# Varying a minibinder against a UspA-like protein from Nitrososphaera

The target is a UspA-like universal stress protein from Nitrososphaera, or possibly one domain of it: MYRKILVPYEGSQFSERAAEHAAYLAKLSGAKVTFLTVTALPSLIYTYNEAVNAAISEAAELLIMSSESPVVRSLKSRVEKCKKRGIDAKLVHTVGDPAMLVLETARKEGTDLIVLGSKGLKGVSKLKVFGSVARKVTELLVCPVLLVH

The starting design is an 89-residue minibinder: GLVERLVKKERVIFIIEYEGKEHRVPADIDRYLRRDDEDEDPGSGVILAPASFTVNGKPYEETFIMPRDYPSARFLEYVRLVILSKFAQ

Computed backbone of the complex, before any changes:
Amino acid sequence: MYRKILVPYEGSQFSERAAEHAAYLAKLSGAKVTFLTVTALPSLIYTYNEAVNAAISEAAELLIMSSESPVVRSLKSRVEKCKKRGIDAKLVHTVGDPAMLVLETARKEGTDLIVLGSKGLKGVSKLKVFGSVARKVTELLVCPVLLVH
Amino acid sequence: GLVERLVKKERVIFIIEYEGKEHRVPADIDRYLRRDDEDEDPGSGVILAPASFTVNGKPYEETFIMPRDYPSARFLEYVRLVILSKFAQ
Repeated sequence: MYRKILVPYEGSQFSERAAEHAAYLAKLSGAKVTFLTVTALPSLIYTYNEAVNAAISEAAELLIMSSESPVVRSLKSRVEKCKKRGIDAKLVHTVGDPAMLVLETARKEGTDLIVLGSKGLKGVSKLKVFGSVARKVTELLVCPVLLVH
Repeated sequence: GLVERLVKKERVIFIIEYEGKEHRVPADIDRYLRRDDEDEDPGSGVILAPASFTVNGKPYEETFIMPRDYPSARFLEYVRLVILSKFAQ
């Protein structure tokens, strides 16, 4: 039986539905839930000096982590609601490549199930259900992913 | 490139207890192996498993993606939990 659920969350209606679904599963199973939000570093025009480029990237990360985005605020509220429902939940906010950080977090925490929001597809192609993040996660996967529409 | 091949097709009857009632829920489960046909590792790839079922007259399709060697019994336990969750919504 799975005990740890990871929910990548970027604030869209798809990640909201994934978060709600994961909460139901956790309530029914007693699993712990980690909500993960990853802020991508913007592409920057770099100088010829690699040390200056590294410092610029580090400063950008610090600025991102020092501010509270609406997504982080929404997740804090969701974590509190989960706790009031008796669900063991936490939030993790990181900066970097979303697909790799989802995998890294899953490995570090021993995640048993990833609940991932996907684009709702109407019409012809279910192959489009895999966004670039979902595809990378499934291709390097150590546990099941449930795709929520 | 990435290719998908149907490797198993099955119909499973789940017995779901919810609010003191027993429900028989048939689910159609297909399993596709998705891999890069240029990958030399014969163990590469993942299983894509759409599960289709109906709860209270409403159809659902839930897609699982899992490692190739993920135990089938454990996968079916996840499907049962997902079906149960549709009664609880």

The binder's fourth strand pairs with a target strand through backbone hydrogen bonds to target Val145 and Leu147. On one side, the binder's helix lies against target Tyr2, Leu25, Leu28 and Pro144. On the other, its sheet meets target Lys126, Phe130 and Arg135.

Every structure and binding effect described here is computed, not measured. Each variant is compared with the parent, the best design so far, and residues belong to the binder unless marked as the target's.

1. Isoleucine in place of Leu81, tryptophan in place of Val82 and methionine in place of Leu84 together come out far behind in the prediction. In the parent, these helix positions face target Tyr2, Leu25, Leu28 and Leu146. The variant has no reliable placement on the target. Crowding by tryptophan is plausible, but no edit is isolated.

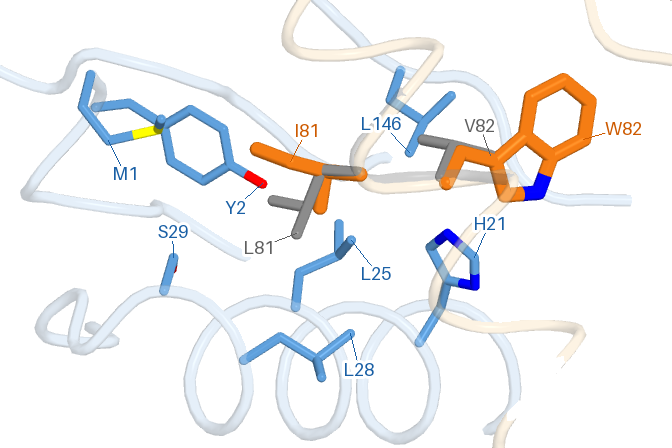
Isoleucine and tryptophan (orange) in place of Leu81 and Val82 (gray), laid onto the parent's pose near target Tyr2, Leu25 and Leu28 (blue). The close-ups each come from a single predicted structure, whose polar contacts are dashed; some don't hold up in repeat predictions, and the text doesn't count them.

2. Leucine in place of Phe64, on the fourth strand, is predicted to be harmful. Leucine keeps the ring's contact with target Leu146 and adds target Pro144, but neighboring Thr63 and Pro67 lose some packing. The ring may help seat the strand.

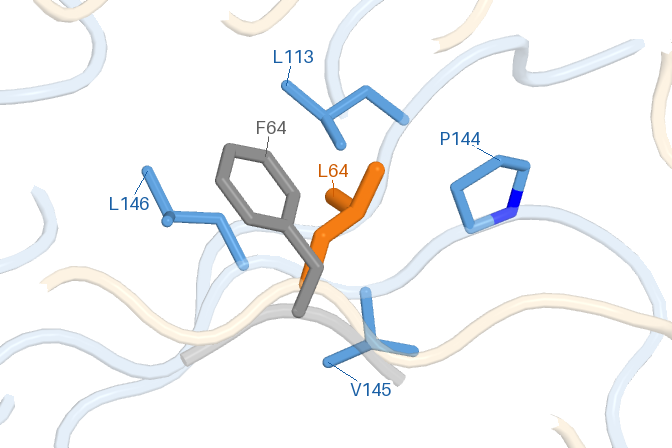
Leucine in place of Phe64, beside target Pro144 and Leu146.

3. Valine in place of Phe64 underperforms in silico. The short side chain only grazes target Pro144, Val145 and Leu146, and Thr63 again loses its packing against target Leu147. Hydrophobicity alone seems insufficient here.

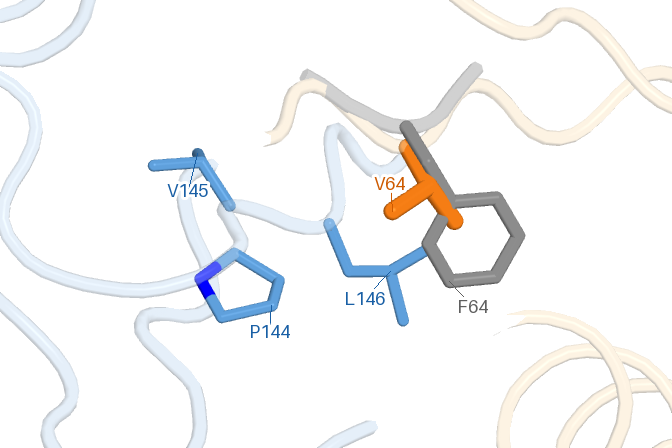
Valine in place of Phe64, beside target Pro144, Val145 and Leu146.

4. With threonine in place of Ile65, predicted binding is greatly reduced. This fourth-strand isoleucine nestles among target Phe130, Thr138 and Leu147 while its backbone pairs with target Val145. No dependable complex emerges with threonine, which probably fills that largely nonpolar space poorly.

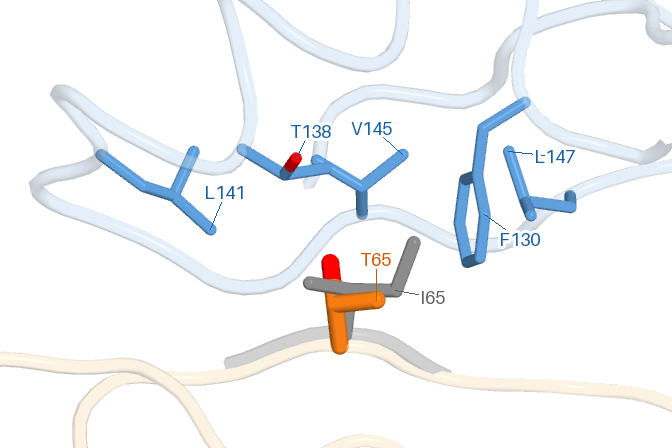
Threonine in place of Ile65, laid onto the parent's pose near target Phe130, Thr138 and Leu147.

5. Glutamine in place of Arg74, lysine in place of Leu81 and glycine in place of Gln89 leave predicted binding about unchanged, and the parent stays. Lysine keeps target Tyr2 but gives up target Leu25 and Leu28, while the terminal glycine lets go of target Tyr24. New contacts made by Leu2, Arg34 and Ile65 may compensate.

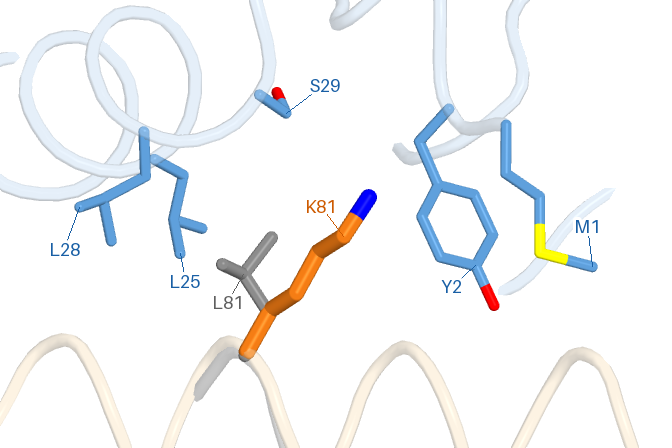
Lysine in place of Leu81, with target Tyr2, Leu25 and Leu28.

6. Phenylalanine in place of Glu77, in the helix, is computed to be strongly unfavorable. The variant cannot be placed with confidence. Glutamate only brushes target Met1, so its contacts do not explain so large a loss.

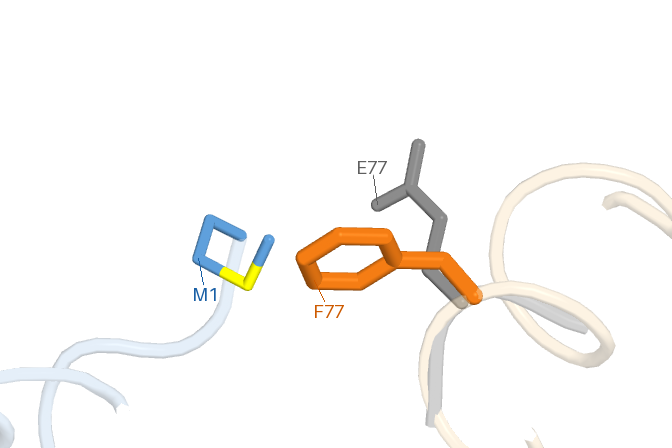
Phenylalanine in place of Glu77, laid onto the parent's pose near target Met1.

7. Isoleucine in place of Arg34, leucine in place of Phe64 and glycine in place of Glu77 fall far behind in the prediction. In the parent, Arg34 on the second strand rests against target Phe130; the variant yields no trustworthy pose. Leu64 is already unfavorable alone, and glycine can weaken a helix, but each edit's share is unknown.

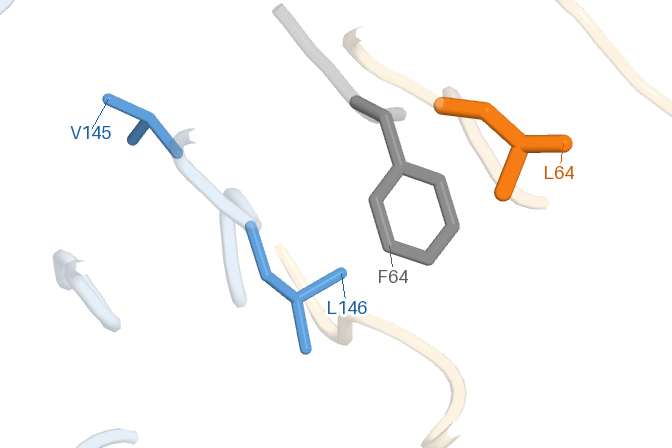
Leucine in place of Phe64, laid onto the parent's pose near target Val145 and Leu146.

8. Tyrosine in place of Val82 is predicted to be very harmful. Valine lightly touches target Leu25 and Leu146, and with tyrosine the binder's placement becomes uncertain. Together with the earlier tryptophan variant, this suggests little room for a large ring.

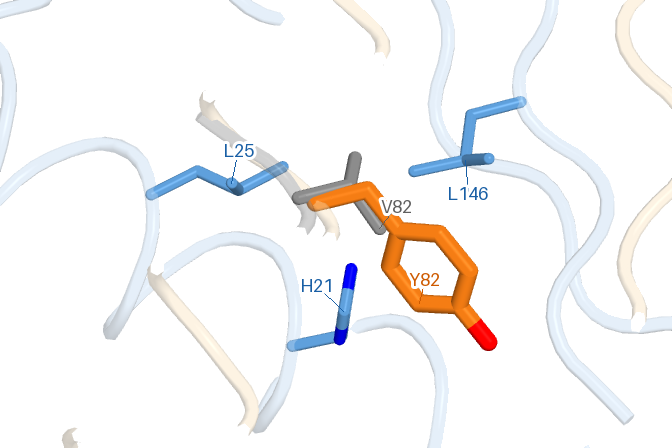
Tyrosine in place of Val82, laid onto the parent's pose near target His21, Leu25 and Leu146.

9. Isoleucine in place of Phe64 reduces predicted binding. It leans on target Pro144 instead of target Leu146. All three aliphatic replacements cost Thr63 its packing against target Leu147, supporting the idea that phenylalanine positions the strand.

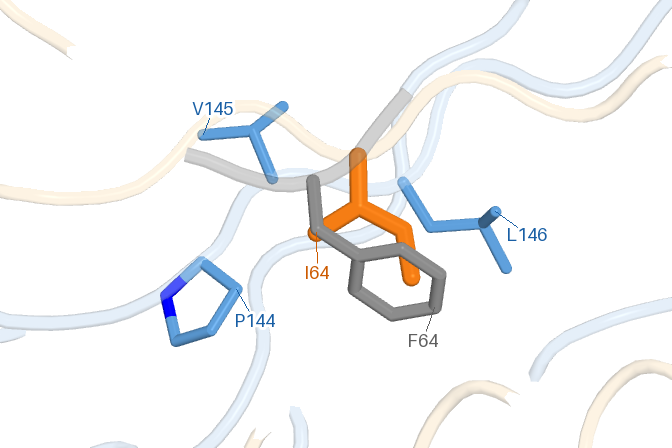
Isoleucine in place of Phe64, beside target Pro144 and Leu146.

10. Aspartate in place of Glu62, on the fourth strand, is predicted to be harmless but is not kept. Glutamate skims target Leu146 and Leu147, whereas aspartate hydrogen-bonds to the backbone of target His149. Pro67 loses its packing against target Val142 and Cys143, perhaps cancelling the gain.

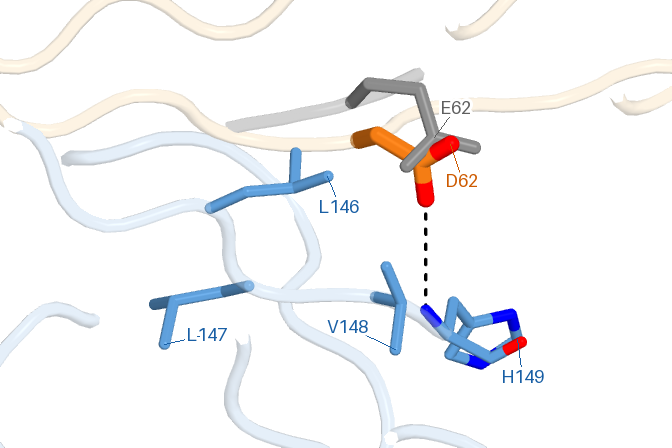
Aspartate in place of Glu62, with target Leu146, Leu147 and His149.

11. Valine in place of Arg74 underperforms badly in silico. Arginine makes only glancing contact with target Met1, yet the variant has no convincing bound arrangement. Valine's poor fit to helices may matter more than that contact.

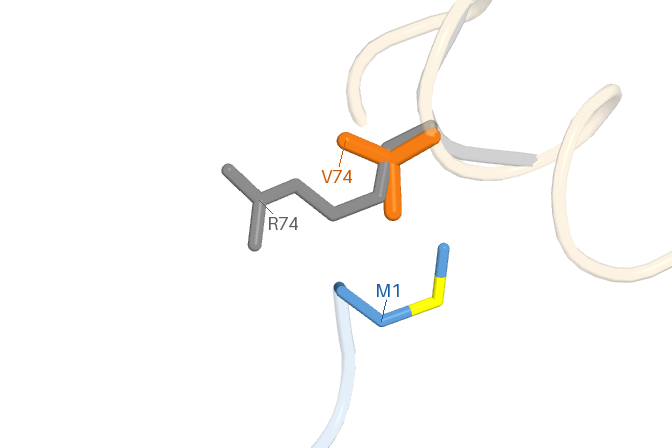
Valine in place of Arg74, laid onto the parent's pose near target Met1.

12. Histidine in place of Val46, on the third strand, is computed to be highly unfavorable. Valine just reaches target Thr138. A larger, more polar ring may not fit there, though the variant offers no reliable structure to check.

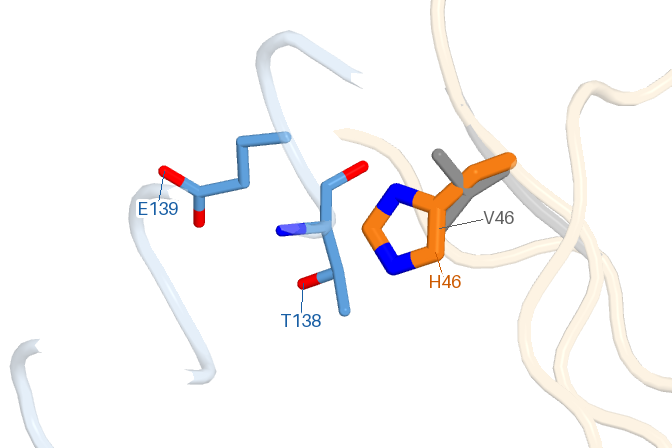
Histidine in place of Val46, laid onto the parent's pose near target Thr138 and Glu139.

13. Histidine in place of Arg74 comes out far ahead in the prediction, and this variant becomes the parent. A faint contact shifts from target Met1 to target Tyr2. Elsewhere, Leu2 gains target Val133, Ile65 gains target Leu127, and Arg34 hydrogen-bonds to the backbone of target Gly131. Variant 5 makes the same gains without benefit, so contacts alone do not account for the improvement.

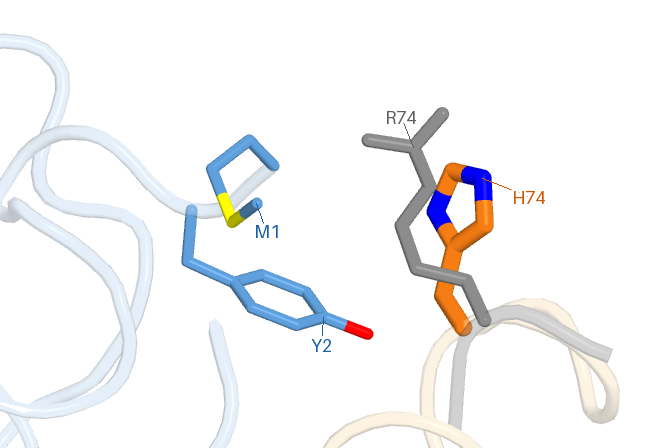
Histidine in place of Arg74, with target Met1 and Tyr2.

14. With valine in place of Arg34, predicted binding is improved, and the edit is carried forward. The hydrogen bond to target Gly131 gives way to packing against target Val124 and Leu127, a nonpolar patch that seems to suit a compact hydrophobic residue. On the first strand, Leu2 gains target Leu127 and Ala134, and Glu4 bonds to the backbone of target Val124. These gains apparently outweigh losses such as the salt bridge from Asp39 to target Arg135.

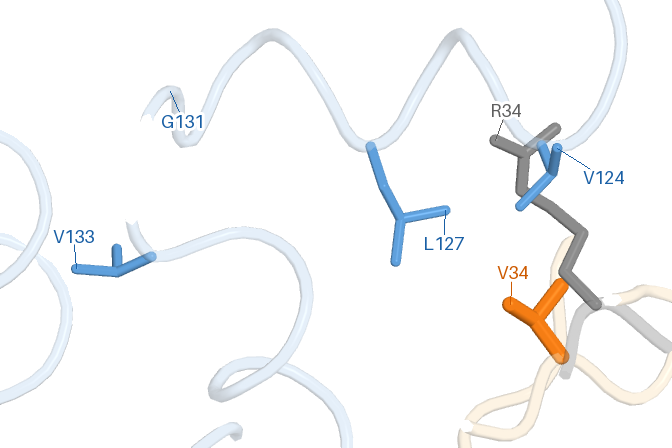
Valine in place of Arg34, with target Val124, Leu127 and Gly131.

15. Arginine in place of His74 comes out about level in the prediction, so histidine stays. Neither residue holds a consistent target contact in this parent. Histidine's earlier advantage therefore appears to depend on the rest of the sequence, which now includes Val34.

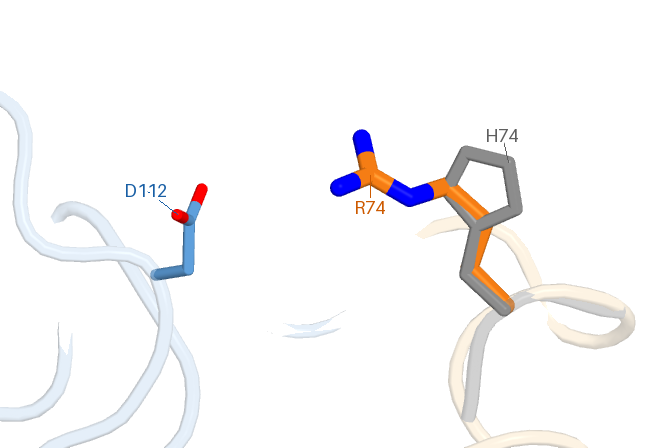
Arginine in place of His74, with target Asp112.

16. Isoleucine in place of Leu48, on the third strand, is computed to be neutral and is not adopted. It retains target Lys126 and adds target Leu127, but Leu2 and Val34 lose that same leucine, and Glu61 loses its salt bridge to target Lys126. Contact seems merely redistributed.

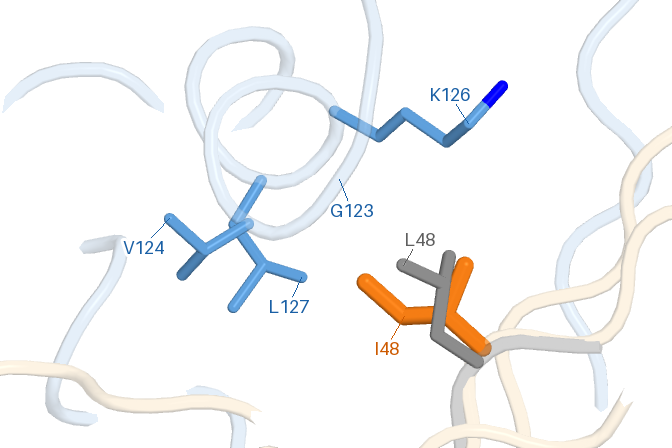
Isoleucine in place of Leu48, beside target Lys126 and Leu127.

17. Tryptophan in place of Leu48 comes out behind in the prediction. The side chain leaves target Lys126 for target Gly123, Val124 and Leu127, while Glu4 and Val34 lose their hold on target Val124. The bulky ring seems to gain contacts at its neighbors' expense.

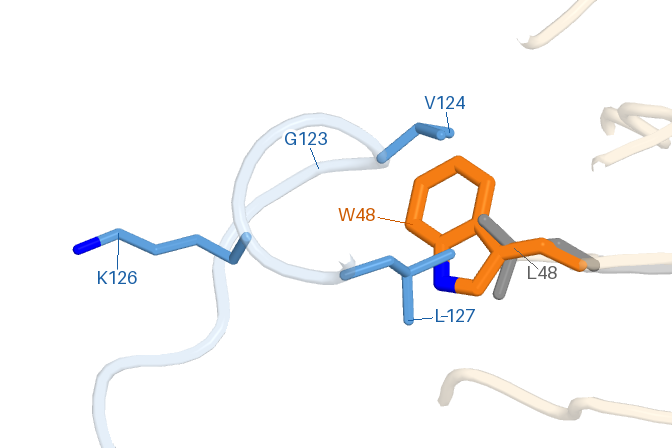
Tryptophan in place of Leu48, with target Gly123, Val124, Lys126 and Leu127.

18. Glutamine in place of Gly1 leaves predicted binding essentially unchanged, and the parent stands. Both residues only graze target Arg135 from the start of the chain, where an added side chain appears to have little to do.

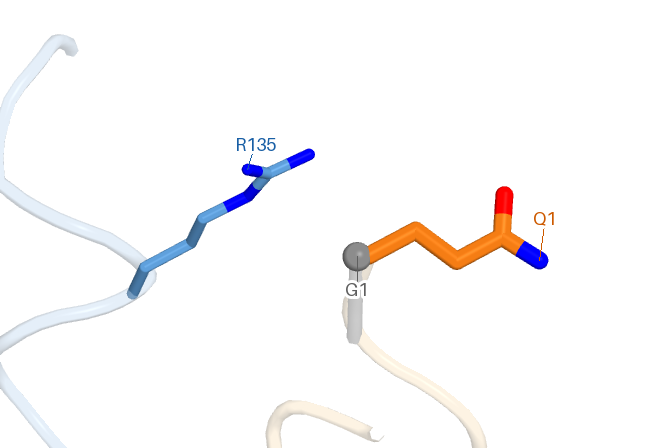
Glutamine in place of Gly1, near target Arg135.

19. Aspartate in place of Thr63, arginine in place of His74 and leucine in place of Tyr78 are together predicted to be helpful, and all are kept. Asp63 preserves the backbone pairing with target Leu147, turns a hydrogen bond to target Lys126 into a salt bridge, and bonds to target His149. Where histidine has no lasting contact, Arg74 engages target Met1 and Tyr2 and forms a salt bridge with target Asp112. Leu78 keeps target Tyr2 and Pro144 and adds target Leu113, though Leu81 loses some packing. Matched charges and close nonpolar fit plausibly contribute, but no single edit can take the credit.

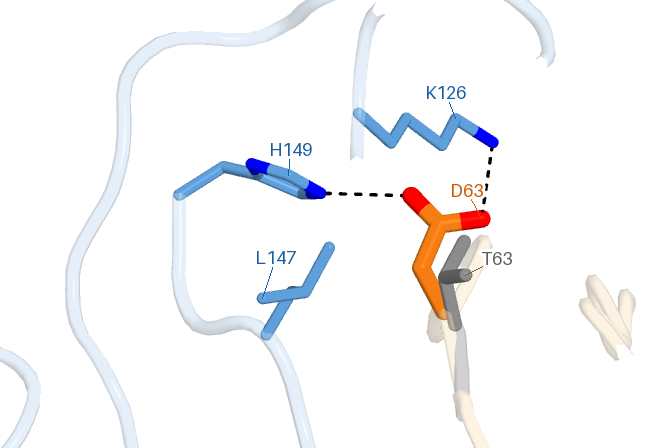
Aspartate in place of Thr63, with target Lys126, Leu147 and His149.

Variant 19 is the best design overall and far outperforms the start in silico, with a confidently modelled interface. It differs from the start by Val34, Asp63 and Leu78, since position 74 returns to arginine.

Its sequence is: GLVERLVKKERVIFIIEYEGKEHRVPADIDRYLVRDDEDEDPGSGVILAPASFTVNGKPYEEDFIMPRDYPSARFLELVRLVILSKFAQ

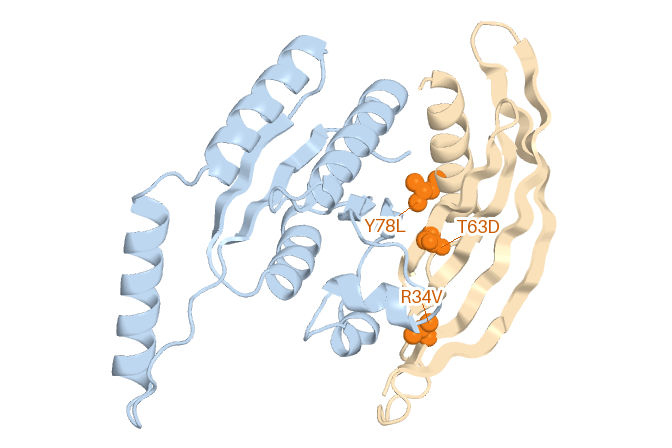
The whole final complex, with the target pale blue, the binder pale orange and the side chains that differ from the start as orange spheres.

Against this target, the predictions favor a binder strand paired with target Val145 and Leu147, carrying phenylalanine at 64 and isoleucine at 65. Beside it, they favor modest hydrophobic side chains: valine at 34 against target Val124 and Leu127, valine at 46, and leucine or isoleucine at 48. Asp63, Arg74 and Leu78 are favored as a set, offering opposite charges to target Lys126 and Asp112 and a nonpolar surface to target Tyr2, Leu113 and Pro144.

The predictions disfavor aliphatic replacements at 64, threonine at 65, valine at 74, and the rings tried at 46, 48, 77 and 82. Even a lightly touching position can be sensitive, and an added contact may bring no predicted benefit when neighboring residues lose theirs.